The binder covered a largely helical face of cAMP factor from Peptostreptococcus russellii, where exposed aliphatic side chains lay among polar and charged ones. It was a 67-residue minibinder with three helices. All structures and binding effects described here were computed, and none was measured.

The target sequence: MIHCGKTISIATTELTNKIQKAHIEIGLEITKAVAKAINPFESVEGLKEEESVLDSLIEKVSTYPDLTADDTATIYYKSKLDKTIWNTRINRDKYILNKKSFETYKELNKAITKAVGIQLNPASKCIDIDNAITNLNLAYETALSSK

The starting binder: QSPLSRAEKRAYLDKFVDIGDKFFGSDRTVDQLKQDFLNAADPNNPEEIAEGARFFDIFREVRRARQ

In silico complex, binder last:
Amino acid sequence: MIHCGKTISIATTELTNKIQKAHIEIGLEITKAVAKAINPFESVEGLKEEESVLDSLIEKVSTYPDLTADDTATIYYKSKLDKTIWNTRINRDKYILNKKSFETYKELNKAITKAVGIQLNPASKCIDIDNAITNLNLAYETALSSK
Amino acid sequence: QSPLSRAEKRAYLDKFVDIGDKFFGSDRTVDQLKQDFLNAADPNNPEEIAEGARFFDIFREVRRARQ
């Protein structure tokens, strides 16, 4: 019986906000699971047991505290801004480059650079990441709405 | 091993890697994830830290082989 897909789908979207301990514990267990899966001496039953261990661990760490706005952002919290930057670069190349004025293109690139700076700053707080996402999305929508 | 057992084991491998990609972000390298693990690890358990770091090395090779 395979439980992993449903439990994993629910938990993964909600775990980026957890304290880093959650991500360390999950990360260690996932790498152990992968190592077991490539081990030729490991049984299918052993892999089913490892899947159950993962499901239980995900449920456990889902109860861990969330980061607050003033907490330093973890690399996992920052993944939200990474996705926004990535999507903005793709959309810039598709809909802004050579379709809007050069000034519009330059202003959007300034906004992207600012967001990258916040991402790379190890002192960025969770609220700084959230604000960077909002500001970058607004900059993109402004660029898209221009002539 | 039987063809069915190999197929079942491959299905588990794919599932575990997909779980890892969703939790870690598929755009991050395993070396970045390993360094994050090492920076945040509990210093009171150095042997488990070393074992975890080794498992990230294995995960890198498996991820690369699937591409």

Each round made one or two swaps in the parent, meaning the best design so far, and compared the result with it.

The first round tried Y12H in helix 1, where the tyrosine lay against the target's L47, K48 and E51. The variant was inferior by the score, and the model could not place it confidently. Histidine's smaller, more polar ring may have covered that patch less well.

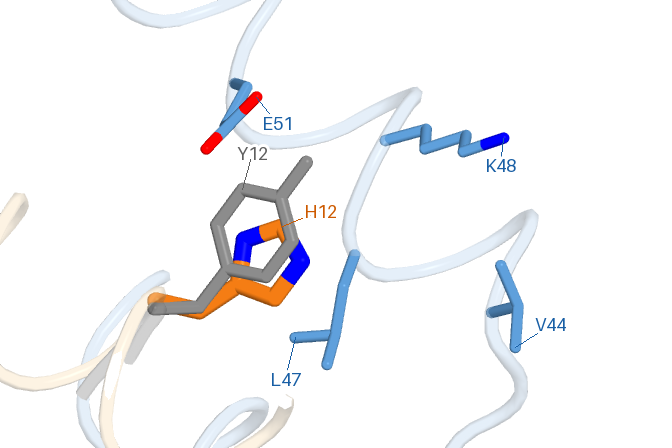
Y12H beside the target's L47, K48 and E51, with the old side chain gray, the new one orange and target residues blue. In every panel, a dashed line is a polar contact in that particular model; the text follows the consensus of the predictions, so the two can differ.

Next came Q1E, at the binder's loop-like tip, where glutamine only grazed the target's P40. Predicted binding stayed about level. The glutamate found no lasting partner, and although contacts shifted elsewhere, this position seemed to contribute little.

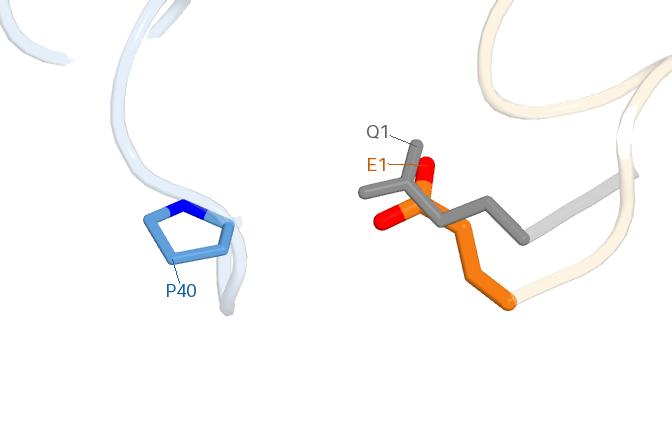
Q1E near the target's P40.

Round three paired F23H in helix 1 with E47K in helix 3. The phenylalanine had packed against the target's T12, L15, I26, I30 and I58, while the glutamate had no steady contact. The pair was predicted to strengthen binding greatly and became the parent.

The histidine kept I26 and I30 and reached the target's Y76, while the lysine stayed off the interface. New contacts included a hydrogen bond from the binder's K9 to the target's P40 backbone. A polar ring may suit this border between aliphatic residues and a tyrosine, but the altered charge could also have mattered, and neither swap was tested alone.

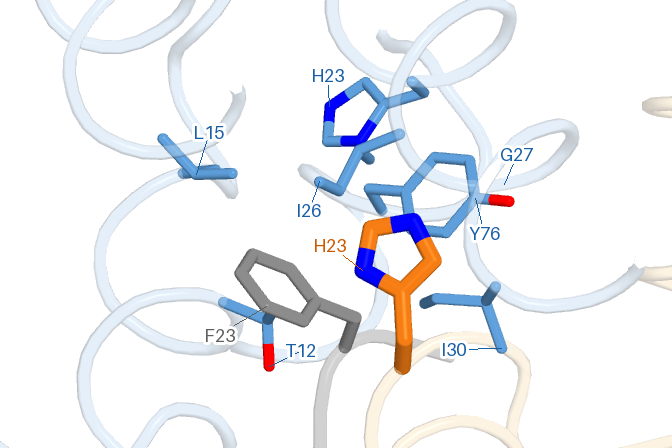
F23H among the target's T12, I26, I30 and Y76.

F55D replaced a helix 3 ring resting on the target's L28, T31, K32 and A35. By the model, the variant was about as likely to bind as the parent. Aspartate retained only T31 and K32; a negative charge near that lysine perhaps offset the lost packing.

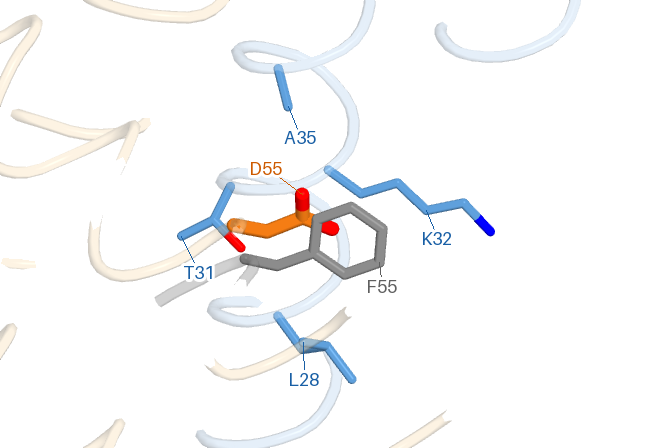
F55D with the target's L28, T31, K32 and A35.

In round five, F24H changed a helix 1 residue that covered the target's G27 and T31. A weaker binder was expected. Histidine stayed on G27 and hydrogen-bonded to Y76 but let go of T31. Glycine leaves a helix's surface open to a flat hydrophobic ring, and the new bond apparently did not repay the loss of that fit.

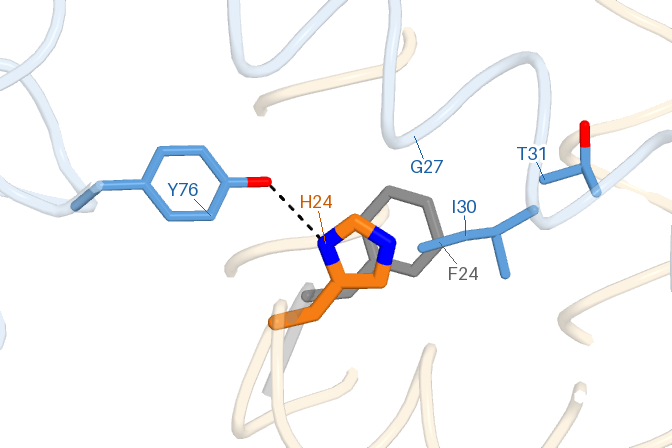
F24H near the target's G27, T31 and Y76.

Y12W put a larger ring where tyrosine met the target's L47, K48 and E51. This design was far inferior by the score. Tryptophan touched the same residues, but the binder's E8 lost the target's V44, and its K9 lost both L47 and a hydrogen bond to the E42 backbone. The extra bulk may have unsettled this end of helix 1.

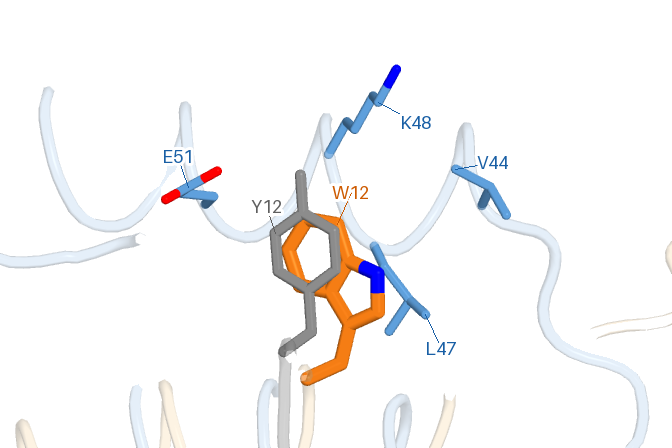
Y12W beside the target's V44, L47, K48 and E51.

K22E reversed a charge on helix 1, where lysine just brushed the target's S9. The score hardly moved. Glutamate made only glancing contact with T12 and T13, suggesting a position too peripheral for its charge to matter.

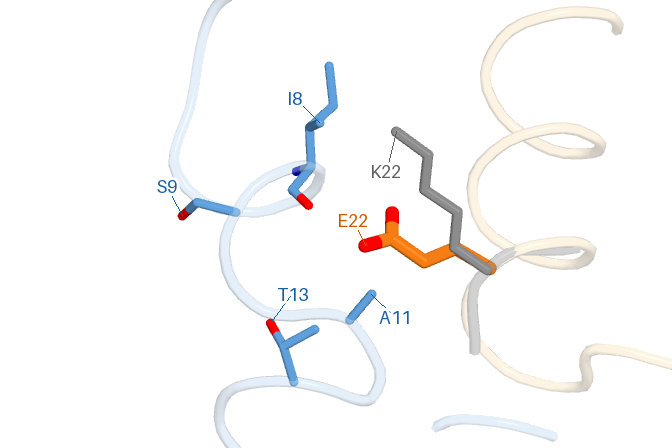
K22E near the target's S9 and T13.

Round eight combined K15E and I19L in helix 1. The lysine formed a salt bridge with the target's E51, and the isoleucine sat against its I8 and I30. Together the swaps were predicted to weaken binding sharply, and no reliable complex emerged. Glutamate facing E51 would turn attraction into repulsion, while leucine branches differently from isoleucine; either could have been responsible.

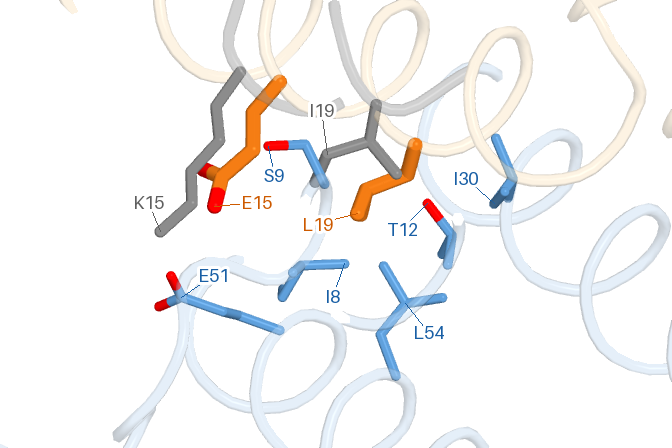
K15E and I19L, overlaid on the parent's pose, near the target's I8, I30 and E51.

K22A trimmed away the lysine that skimmed the target's S9. The expected binding strength was essentially unchanged. Alanine held no steady contact, which, along with K22E, suggested that the interface did not depend on this side chain.

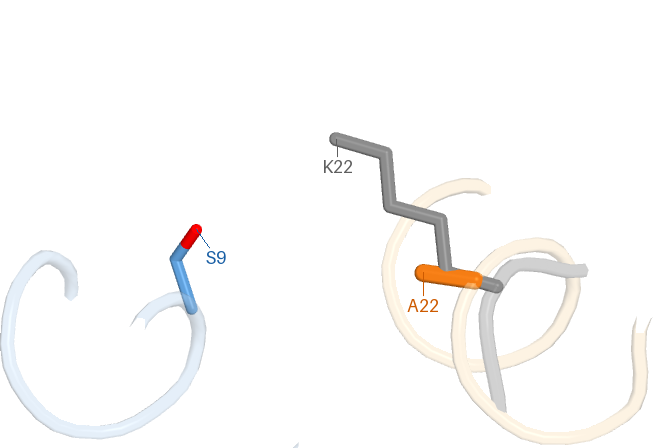
K22A near the target's S9.

Round ten tried F59I in helix 3, where phenylalanine leaned on the target's T31 and V34. The model made this variant much less likely to bind. Isoleucine had no stable hold on the target, and the binder's F24 also lost T31. Being hydrophobic was evidently not enough without the ring's reach.

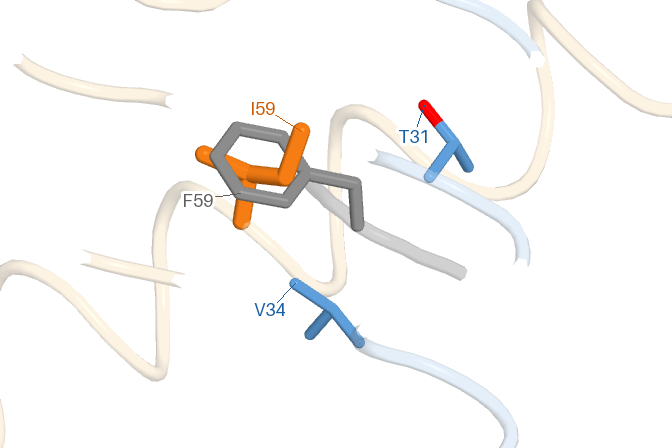
F59I facing the target's T31 and V34.

F16L altered a helix 1 ring nestled among the target's A33, V34, E50, E51 and L54. The result was expected to be a far weaker binder. Its placement was too uncertain to read contacts from, but leucine probably could not fill the space that phenylalanine had.

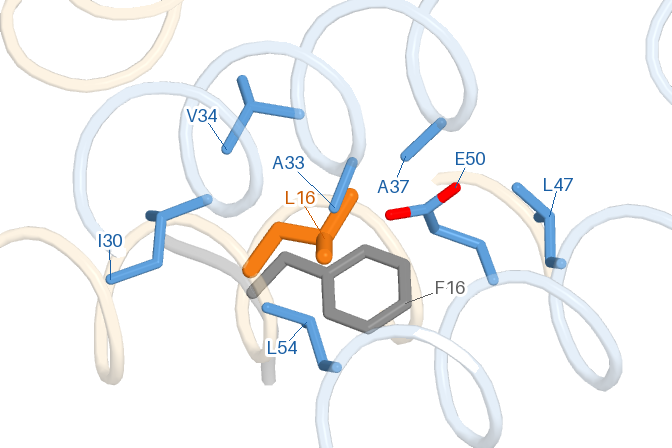
F16L, overlaid on the parent's pose, among the target's A33, V34, E50 and L54.

Round twelve joined S5A, at a helix 1 serine on the fringe of the target's V44, with F55D, again removing the ring over L28, T31, K32 and A35. The design scored on a par with the parent. Alanine still only grazed V44 and aspartate again kept T31 and K32, so S5A appeared to add little.

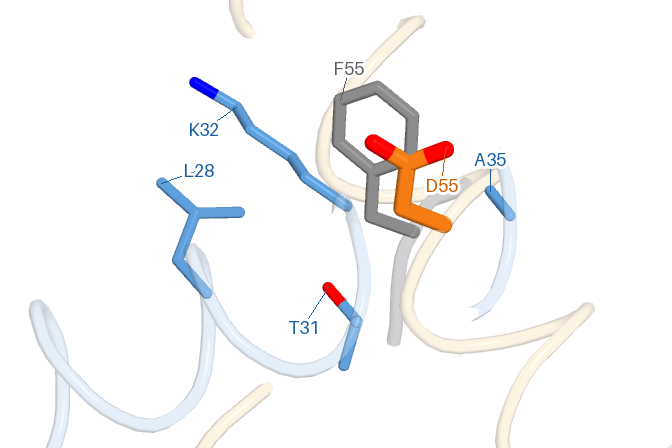
F55D with the target's L28, T31, K32 and A35.

F16W and Q32R followed. The phenylalanine occupied the target's pocket around A33, V34 and L54, and the helix 2 glutamine lightly touched its I75. No real change in binding was predicted. Tryptophan kept the old contacts except V34, while arginine settled on nothing. The pocket seemed to accept a larger aromatic, at least in this pairing.

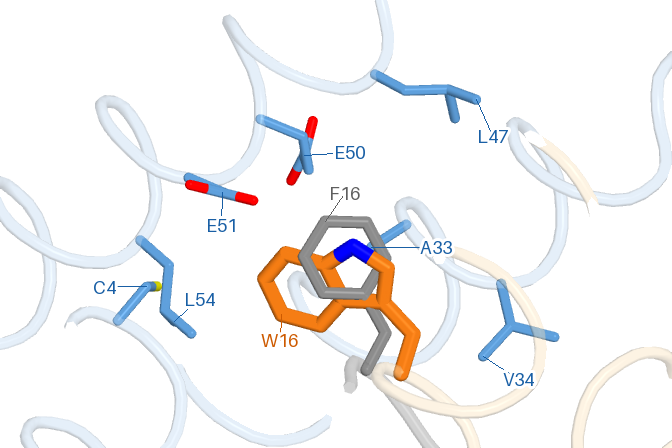
F16W among the target's A33, V34, E50, E51 and L54.

In round fourteen, L33T replaced a helix 2 leucine lying on the target's H23, I24 and G27. It was superior by the score and was carried forward as the parent. Threonine gave up that packing and hydrogen-bonded to the target's Y76. The binder's R28 also regained the target's I75, though its D36 lost a hydrogen bond to Q20. A small hydroxyl-bearing residue plausibly suited the tyrosine and let helix 2 settle differently.

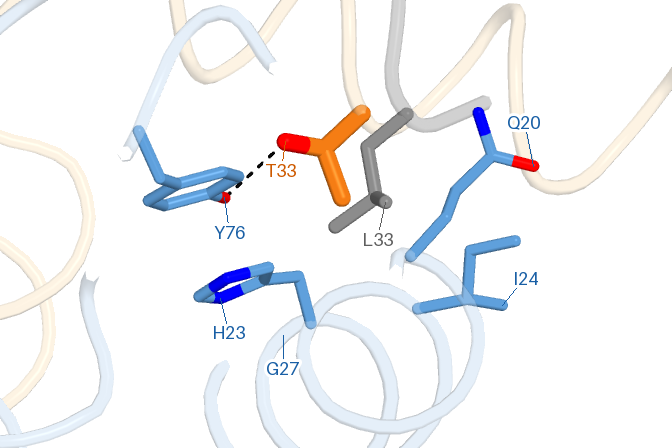
L33T near the target's H23, I24, G27 and Y76.

Y12F and F56L came next. The tyrosine lay on the target's L47, K48 and E51, and the helix 3 phenylalanine spanned its G27, L28 and T31. Predicted binding weakened markedly. The new F12 preserved the tyrosine's contacts, whereas L56 held only T31. That points toward lost coverage at position 56, but the missing tyrosine hydroxyl could have contributed.

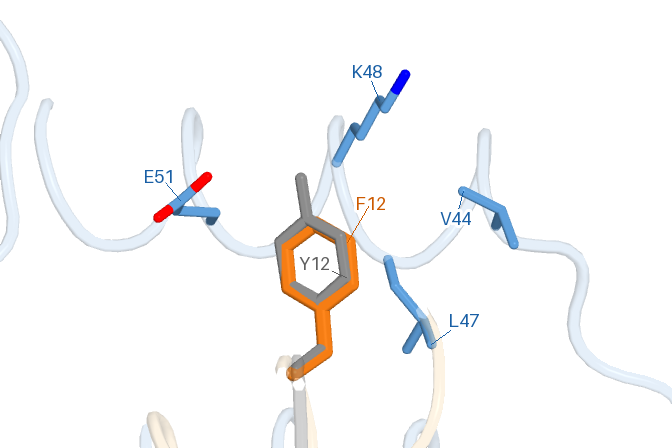
Y12F beside the target's L47, K48 and E51.

Round sixteen made F16I and G20V in helix 1, changing the ring in the target's A33, V34 and L54 pocket and a glycine just within reach of its I30. By the model, binding became far less likely, with no dependable docked structure. Losing the aromatic echoed F16L, though valine might also have crowded I30, and both new residues are β-branched, which helices tend to disfavor.

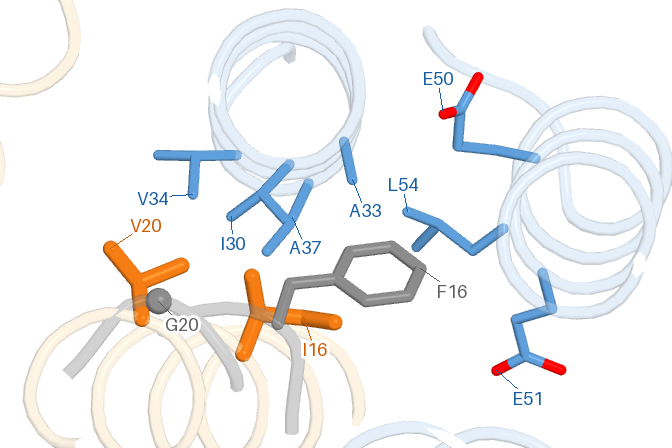
F16I and G20V, overlaid on the parent's pose, near the target's I30, A33, V34 and L54.

E8V in helix 1 and Q32I in helix 2 replaced polar residues now resting on the target's V44 and I75, respectively. The variant was expected to bind much as the parent did. Each new side chain kept the same partner, so extra hydrophobicity at these edges seemed to buy nothing.

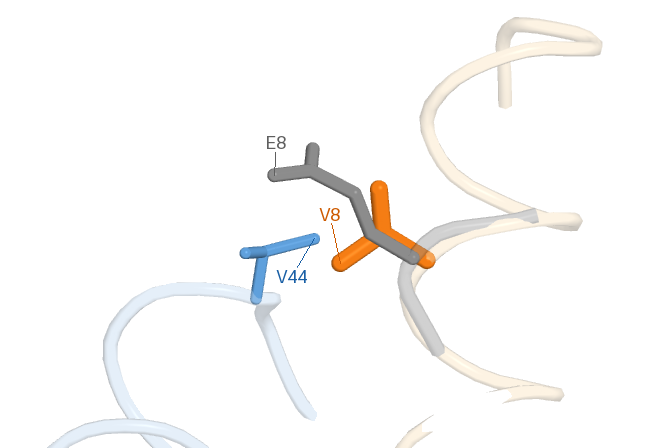
E8V against the target's V44.

F55Y added a hydroxyl to the ring on the target's L28, T31, K32 and A35. The score was practically a tie. Tyrosine reproduced those contacts, with its hydroxyl presumably finding room but no useful partner.

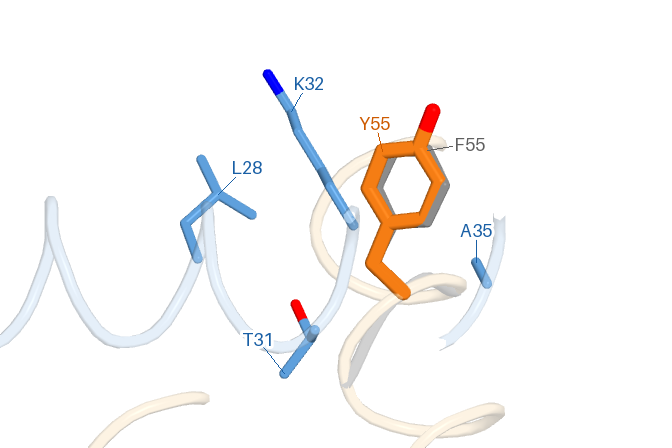
F55Y with the target's L28, T31, K32 and A35.

Round nineteen combined I19V, at the isoleucine touching the target's I8 and I30, with F55L, at the ring over L28, T31, K32 and A35. A much weaker binder was predicted. Valine kept its partners and leucine retained only L28 and T31. Elsewhere, the binder's F24 lost T31 and its T29 lost I75 and Y76. Since position 55 had tolerated aspartate and tyrosine, the shorter residue at 19 was the likelier cause, though it was never isolated.

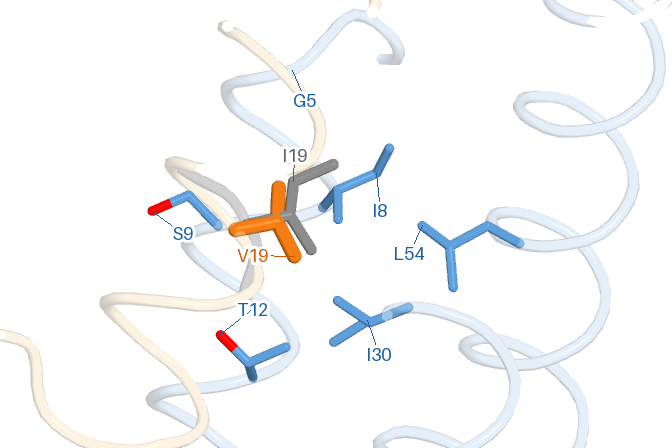
I19V near the target's I8 and I30.

The best design overall was the one from round fourteen, carrying F23H, L33T and E47K. It was far superior to the start by the score, with a confidently modelled interface.

Its sequence: QSPLSRAEKRAYLDKFVDIGDKHFGSDRTVDQTKQDFLNAADPNNPKEIAEGARFFDIFREVRRARQ

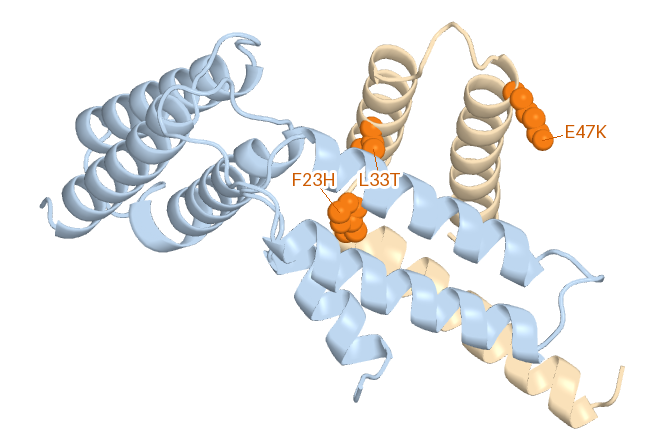
The final complex, with the target pale blue, the binder pale orange and the side chains that differ from the start as orange spheres.

On this target, the predictions favored a framework of binder aromatics: tyrosine at 12 over the target's L47, K48 and E51, a large ring at 16 beside A33 and L54, and phenylalanines at 24 and 59 around T31. They also supported keeping the binder's F56, I19, G20 and salt-bridging K15, although these were changed only in pairs.

Near the target's Y76, the model preferred threonine at binder position 33, and histidine at 23 when accompanied by E47K. Binder positions 1, 5, 8, 22 and 32 accepted the swaps tried, and 55 took aspartate or tyrosine. The predictions argued against aliphatic replacements at 16 and 59, histidine at 12 or 24, tryptophan at 12 and, more tentatively, a negative charge facing the target's E51.